Redesigning a minibinder against a RidA family protein

The target was a RidA family protein from a Chloroflexota bacterium: MPKKAINPDGLFKANFYSQGVRAGNTVFIAGQVGAVAAGTVAGGGNDFKAEAKQAMENIRKVVETAGGKMSDVVRLTCFMTDMGLGKDLYPAIEAAFPGVKPAVTAIVVKSLGSLTYKVEIEGTAVIE

The starting binder had 64 residues and three helices: MFPIDEYEYEKAKTMNQDEFVKFMIKFAKKHGMAEGASDEELEKGYKQEYPSWKRRVEREKRRQ

Computed backbone of the complex, before any changes:
Amino acid sequence: MPKKAINPDGLFKANFYSQGVRAGNTVFIAGQVGAVAAGTVAGGGNDFKAEAKQAMENIRKVVETAGGKMSDVVRLTCFMTDMGLGKDLYPAIEAAFPGVKPAVTAIVVKSLGSLTYKVEIEGTAVIE
Amino acid sequence: MFPIDEYEYEKAKTMNQDEFVKFMIKFAKKHGMAEGASDEELEKGYKQEYPSWKRRVEREKRRQ
């Protein structure tokens, strides 16, 4: 089965991984942080709602570049740096996936790839 | 994986804003995370992010 690398314009481009990989009808979405194109945190790192919204927008960019839509997302795994962030994270998921109800795991970790990232979200989409 | 290690994380807890901004720019460039961003953009962004980092450090101290 051929695999296609998905690297949307406006997202970070890395030397050693893709922002997504489409294999057949399945899209694997690499963890998306709440960063803008420069790699700095949306809302200056002081507005977690803006950070969470940006993470969801980055997921949208990957899935749409892969030929899908947000309603094709069936799985999200969310990594947070503090338990108190859930109160703003879960509404951001609902806003990004209205009526979709993907399977969701959310866990707290000590740190993400940069000191100021507070959320990272990976996912899987199935395009039919 | 891995950009940040535990030594860097613990050392960053002691940084003032100037040190933090310089560290973050160097860190981002070392790991290819700043391509297409000017030094000015990175400096502005990390200055804005420093208070959030300090609040996280303070929160961790209270939980010990």
């Amino acid at each position: 089965m051929p695999k296609k690398a998905i690297n949307p314009d406006g997202l970070f481009k890395a030397n050693f991984y893709s922002q997504g990989v489409r294999a057949g009808n399945t899209v694997f979405i690499a963890g998306q942080v709440g960063a803008v194109a420069a790699g700095t945190v949306a809302g200056g790192g002081n507005d977690f709602k803006a950070e969470a919204k940006q993470a969801m927008e980055n997921i949208r960019k990957v899935v749409e570049t892969a030929g899908g839509k947000m309603s094709d997302v069936v799985r999200l795994t969310c990594f947070m740096t503090d338990m108190g962030l859930g109160k703003d994270l879960y509404p951001a998921i609902e806003a990004a996936f209205p009526g979709v109800k993907p399977a969701v795991t959310a866990i707290v970790v000590k740190s993400l790839g940069s000191l100021t990232y507070k959320v990272e979200i990976e996912g899987t989409a199935v395009i039919e | 994986m891995f950009p940040i290690d535990e030594y860097e994380y613990e050392k960053a807890k002691t940084m003032n804003q100037d040190e933090f901004v310089k560290f973050m720019i160097k860190f981002a460039k070392k790991h290819g995370m700043a391509e297409g961003a000017s030094d000015e953009e990175l400096e502005k962004g990390y200055k804005q992010e420093y208070p959030s980092w300090k609040r996280r450090v303070e929160r961790e101290k209270r939980r010990q």

The site consisted mostly of target loops. One, from Lys110 to Lys118, presented Leu115 to binder Ile4, Tyr9, Phe23, Met24 and Trp53. A glycine-rich loop from Ala37 to Asn46 met the binder's third helix, whose Arg59 and Arg63 also formed salt bridges with target Asp82. All structures and binding effects here were computed from models of the interface, and none was measured.

In the first variant, changing binder tyrosine 9 to phenylalanine was expected to raise affinity, and the substitution was kept. Both rings, in the first helix, lay against target Lys110, Ser111 and Leu115. Removing the hydroxyl may have suited the nonpolar parts of these neighbours, but no new contact explained the gain.

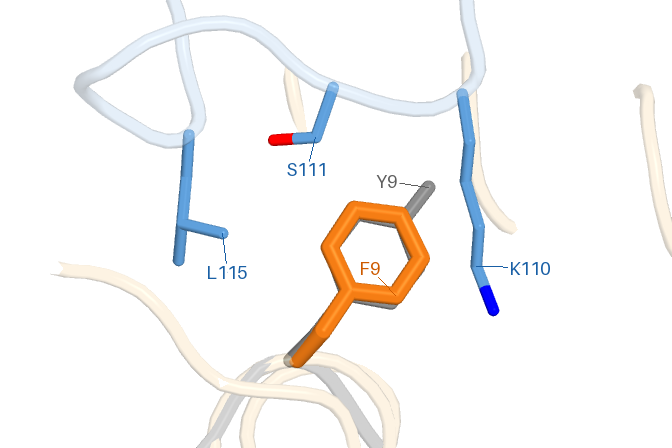
Binder tyrosine 9 to phenylalanine, with the old side chain gray, the new one orange, and target Lys110, Ser111 and Leu115 blue. In every panel, a dashed line is a polar contact in that particular model; the text follows the consensus of the predictions, so the two can differ.

Introducing phenylalanine 2 to glutamate, methionine 33 to glutamate and glutamate 49 to methionine into the binder sharply lowered predicted affinity. Loop positions 2 and 33 lost their packing against target Ser111 to Gly113 and Tyr117, respectively. In the third helix, Met49 still fitted against the target but lacked the glutamate's hydrogen bonds to target Val41, Gly44 and Thr116. Any of these losses could have mattered.

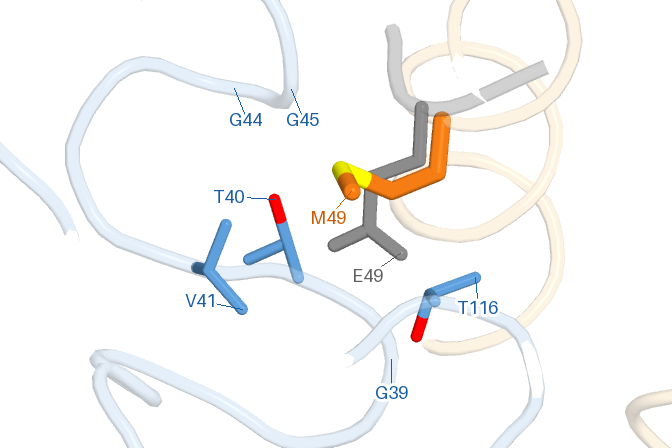
Binder glutamate 49 to methionine, near target Thr40, Val41 and Thr116.

Binder methionine 33 to tyrosine, glycine 45 to leucine and serine 52 to glutamine together seemed to hurt modelled binding badly. Binder Ser52 had hydrogen-bonded to target Gly45 and Lys118, while the binder's own Gly45 grazed target Thr40. Larger side chains may have crowded this helix face, though the variant could not be placed reliably.

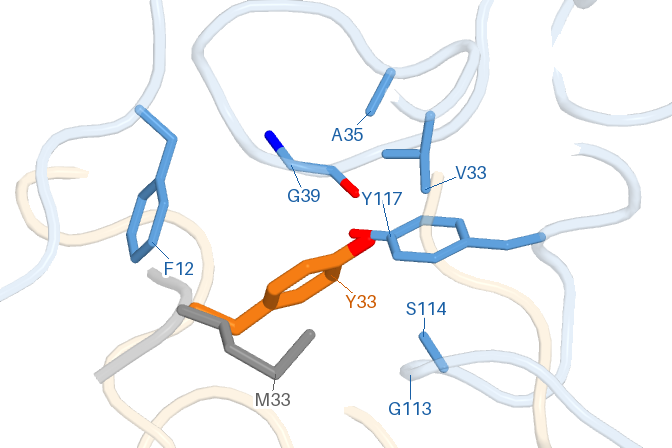
Binder methionine 33 to tyrosine, overlaid on the earlier pose near target Phe12 and Tyr117.

Against the best design so far, the binder with glutamate 6 to tryptophan lost heavily on predicted affinity. A bulky, neutral ring could not replace this first-helix salt bridge to target Lys110. With no dependable model of the complex, lost charge and added bulk both remained possible causes.

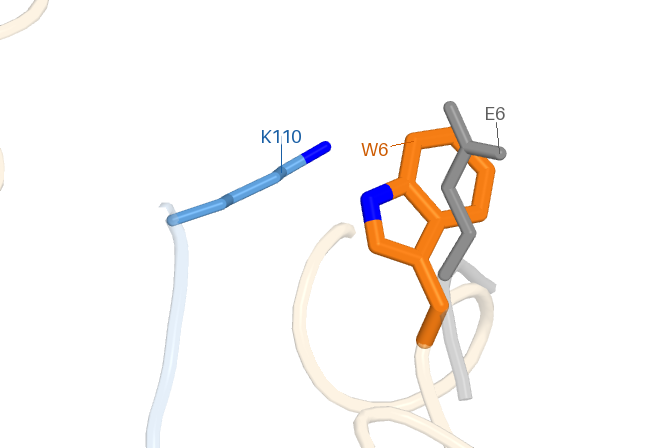
Binder glutamate 6 to tryptophan, overlaid on the earlier pose beside target Lys110.

With phenylalanine 2 to leucine and glutamate 49 to leucine, the binder was predicted to bind far less readily. Its position on the target was uncertain, but leucine cannot make side-chain hydrogen bonds, which again suggested a need for polar contacts at binder position 49.

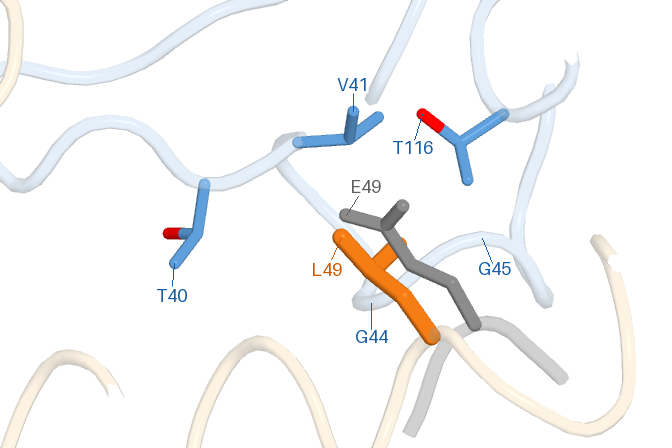
Binder glutamate 49 to leucine, near target Val41, Gly44 and Thr116.

Methionine 24 to glutamine and phenylalanine 27 to arginine, in the binder's second helix, were expected to raise affinity and were carried forward. Gln24 preserved the packing against target Leu115 and added a hydrogen bond to target Ser114. Arg27 exchanged the ring's contact with that serine for a hydrogen bond to the backbone of target Gly113. The pair plausibly satisfied the loop's polar groups better.

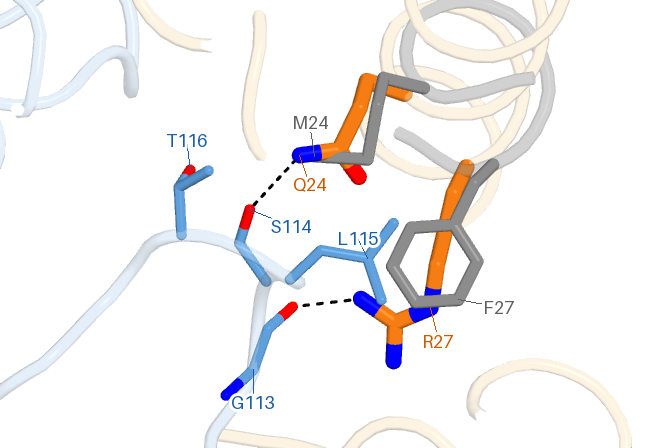
Binder methionine 24 to glutamine and phenylalanine 27 to arginine, beside target Gly113 to Thr116.

Introducing isoleucine 4 to valine into the binder's opening loop raised predicted affinity, and this too was kept. Valine retained the backbone hydrogen bonds to target Ser111 and Leu112 and the packing against Ser114 and Leu115. Binder Pro3 now touched target Ser111, so the smaller side chain may have let the loop settle. The gain came despite the loss of binder Glu6's salt bridge.

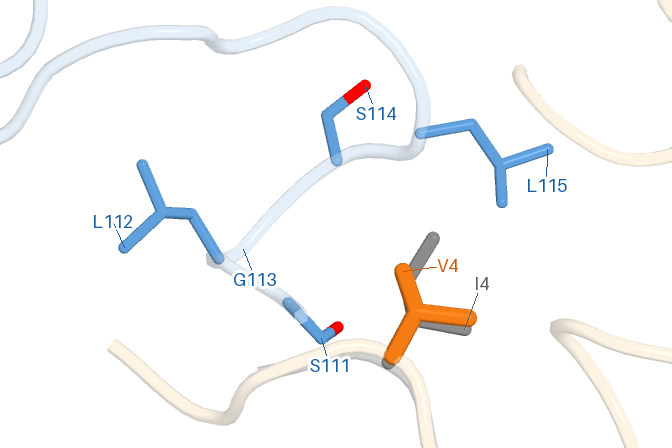
Binder isoleucine 4 to valine, beside target Ser111 to Leu115.

Binder valine 4 to isoleucine, asparagine 16 to serine and methionine 33 to tyrosine seemed to weaken modelled binding. Position 16 made no lasting target contact either way, and Tyr33 kept target Phe12 but lost Tyr117. Undoing the previous substitution probably contributed.

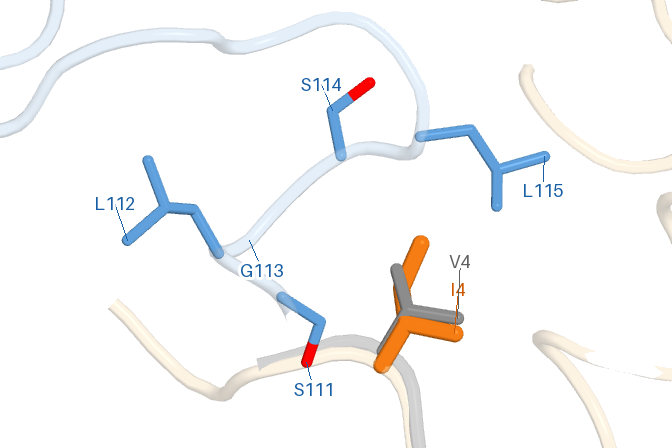
Binder valine 4 to isoleucine, beside target Ser111 to Leu115.

Compared with the best design so far, the binder with glutamate 10 to aspartate, glutamine 24 to proline and glycine 32 to tyrosine fell far behind on predicted affinity. No trustworthy arrangement emerged. Aspartate shortened a side chain that had paired with target Lys110, proline could have disrupted the second helix and its bond to target Ser114, and tyrosine may have strained the loop near target Phe12.

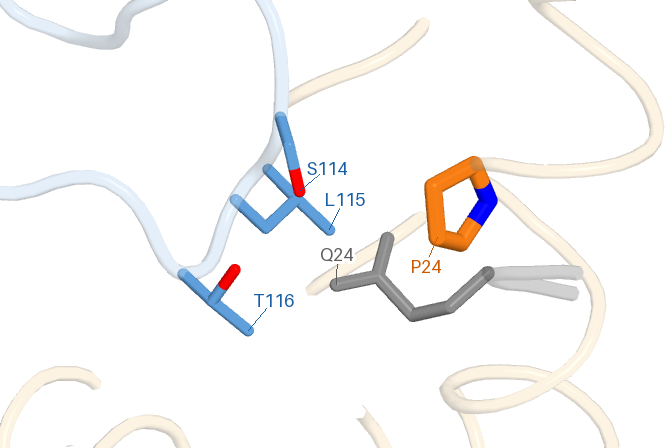
Binder glutamine 24 to proline, near target Ser114, Leu115 and Thr116.

With methionine 33 to tyrosine alone, the binder was predicted to bind about as before, and the change was not kept. Methionine had touched target Phe12 and Tyr117, whereas tyrosine touched only Phe12. This tolerance suggested that the earlier losses involving Tyr33 owed more to the accompanying substitutions.

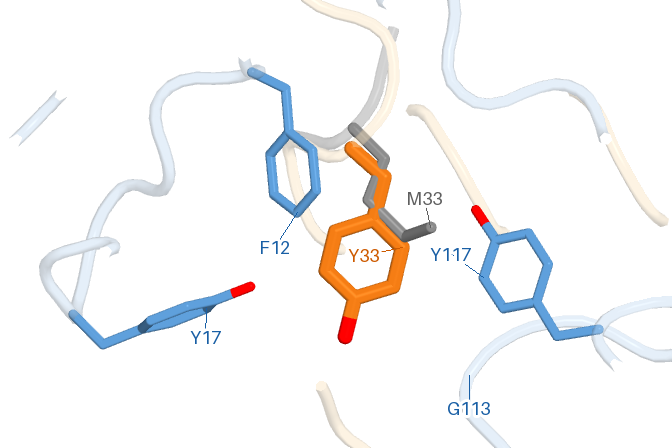
Binder methionine 33 to tyrosine, among target Phe12, Tyr17, Gly113 and Tyr117.

Phenylalanine 2 to tryptophan, glutamate 49 to serine and arginine 55 to serine in the binder were expected to lower affinity. Trp2 gave up contact with target Phe16, and Ser55 lost the hydrogen bond to target Asn46. Ser49 still bonded to target Thr116 but no longer to Val41. Both serines were probably too short to reach the glycine-rich loop.

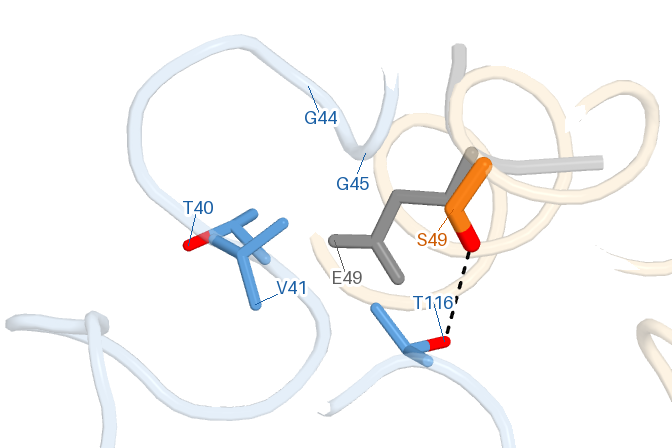
Binder glutamate 49 to serine, near target Val41, Gly44 and Thr116.

Introducing phenylalanine 2 to valine, methionine 33 to tyrosine and alanine 34 to threonine into the binder raised predicted affinity, and all three were kept. Val2 only brushed the target, but Tyr33 now nestled among target Phe12, Ala14, Tyr17 and Gly113. Thr34 hydrogen-bonded to the backbone of target Ala38, which alanine had merely grazed, and the backbones of binder Lys30 and His31 bonded to target Asn15. Since Tyr33 alone had been neutral, the gain apparently required at least one of its partners.

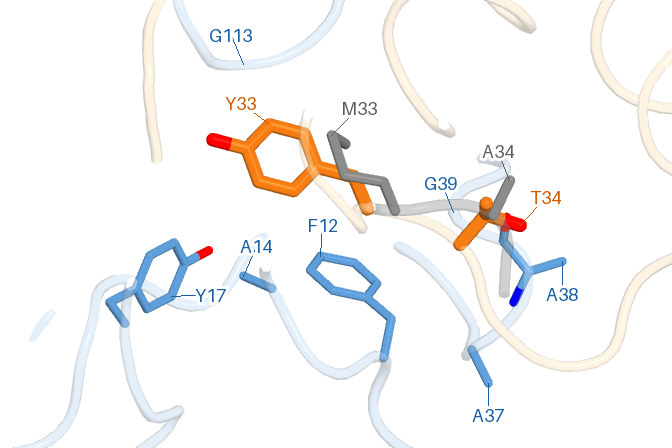
Binder methionine 33 to tyrosine and alanine 34 to threonine, near target Phe12, Tyr17 and Ala38.

Binder glutamate 49 to alanine seemed to hurt modelled binding severely. Alanine still touched target Thr116 but lost the hydrogen bond to it, along with all contact with target Thr40, Val41 and Gly44. This single substitution gave the clearest evidence that the glutamate mattered, probably by bridging two target loops.

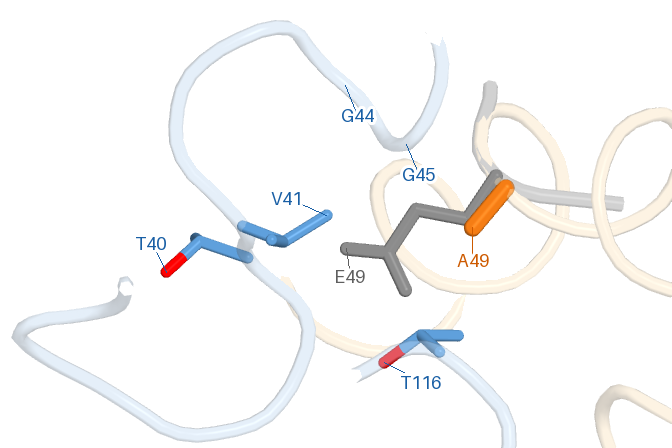
Binder glutamate 49 to alanine, near target Thr40, Val41 and Thr116.

Against the best design so far, binder histidine 31 to phenylalanine roughly tied on predicted affinity and was not kept. This second-helix position bonded to target Asn15 through its backbone, so the bond survived the swap. Added packing against target Phe16 brought no evident benefit.

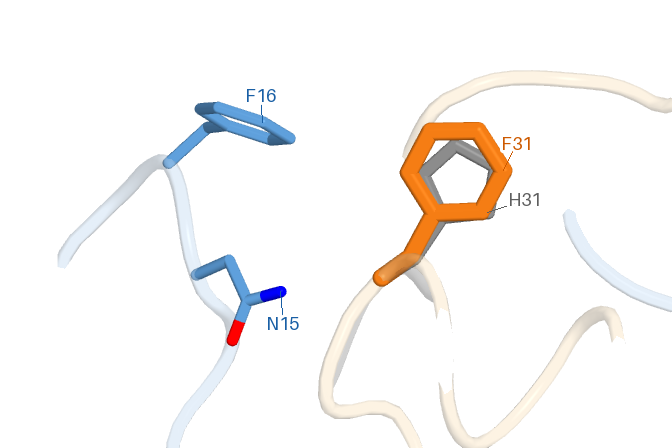
Binder histidine 31 to phenylalanine, beside target Asn15 and Phe16.

With arginine 27 to leucine and leucine 42 to alanine, the binder was predicted to bind less readily. Leu27 lost the hydrogen bond to target Gly113, and Ala42, in the third helix, scarcely reached target Ala38, where leucine had rested. The bonds to target Asn15 also disappeared. Either substitution could have been responsible.

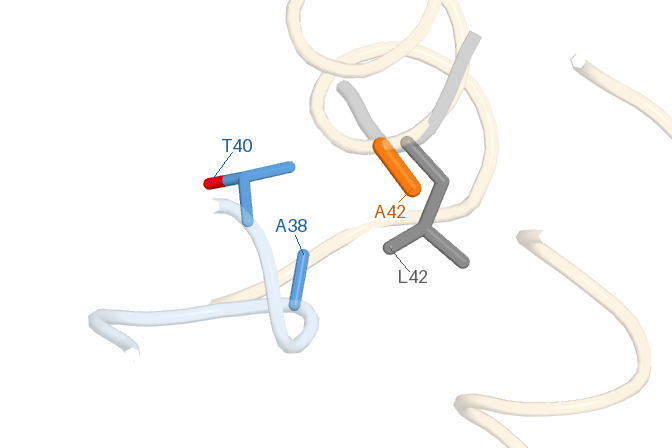
Binder leucine 42 to alanine, near target Ala38 and Thr40.

Glutamine 24 to valine, arginine 27 to glutamate and glutamate 35 to phenylalanine in the binder were expected to lower affinity greatly. Gln24 had bonded to target Ser114 and Thr116, Arg27 to target Gly113, and loop residue Glu35 had formed a salt bridge with target Lys13. Removing these polar partners was a plausible cause, although the new complex was too uncertain to interpret.

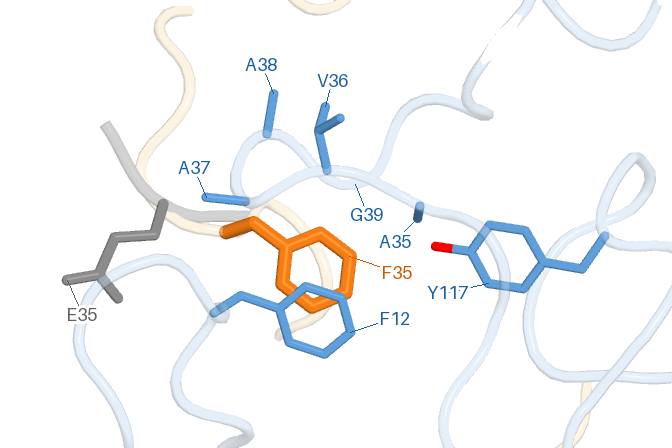
Binder glutamate 35 to phenylalanine, overlaid on the earlier pose near target Phe12 and Ala37.

The best design overall carried the new residues Val2, Val4, Phe9, Gln24, Arg27, Tyr33 and Thr34. Its interface was confidently modelled, and it was predicted to bind far better than the start: MVPVDEYEFEKAKTMNQDEFVKFQIKRAKKHGYTEGASDEELEKGYKQEYPSWKRRVEREKRRQ

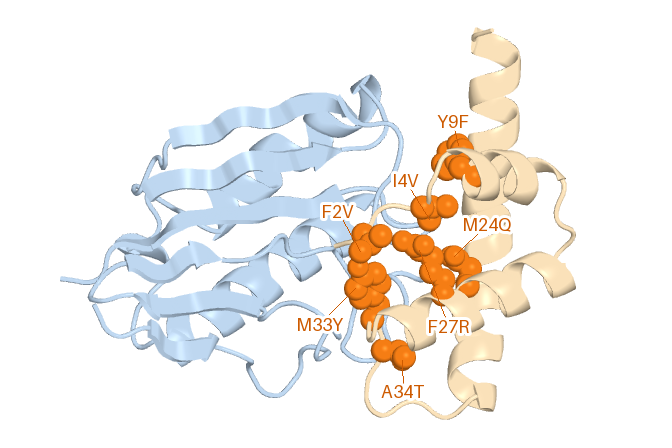
The final complex, with the target pale blue, the binder pale orange and the substituted side chains as orange spheres.

The predictions favored a binder that surrounded target Leu115 with nonpolar side chains, here Val4, Phe20, Phe23 and Trp53. Valine was preferred to isoleucine at binder position 4, and phenylalanine to tyrosine at 9. Around that patch, they favored hydrogen bonds to the target's loops, most clearly from binder Glu49 and also from Gln24 and Arg27 as a pair. Binder Tyr33 was favored only in company with Val2 and Thr34. The best design also matched target Asp82 with arginines at 59 and 63, and target Lys13 and Lys110 with glutamates at 35 and 60.

The predictions argued against short or nonpolar residues at binder position 49 and tryptophan at 6. Less directly, because these came in combinations, they discouraged proline in the second helix, extra bulk at binder positions 45 and 52, and removal of the hydrogen-bonding side chains at 24, 27 and 35.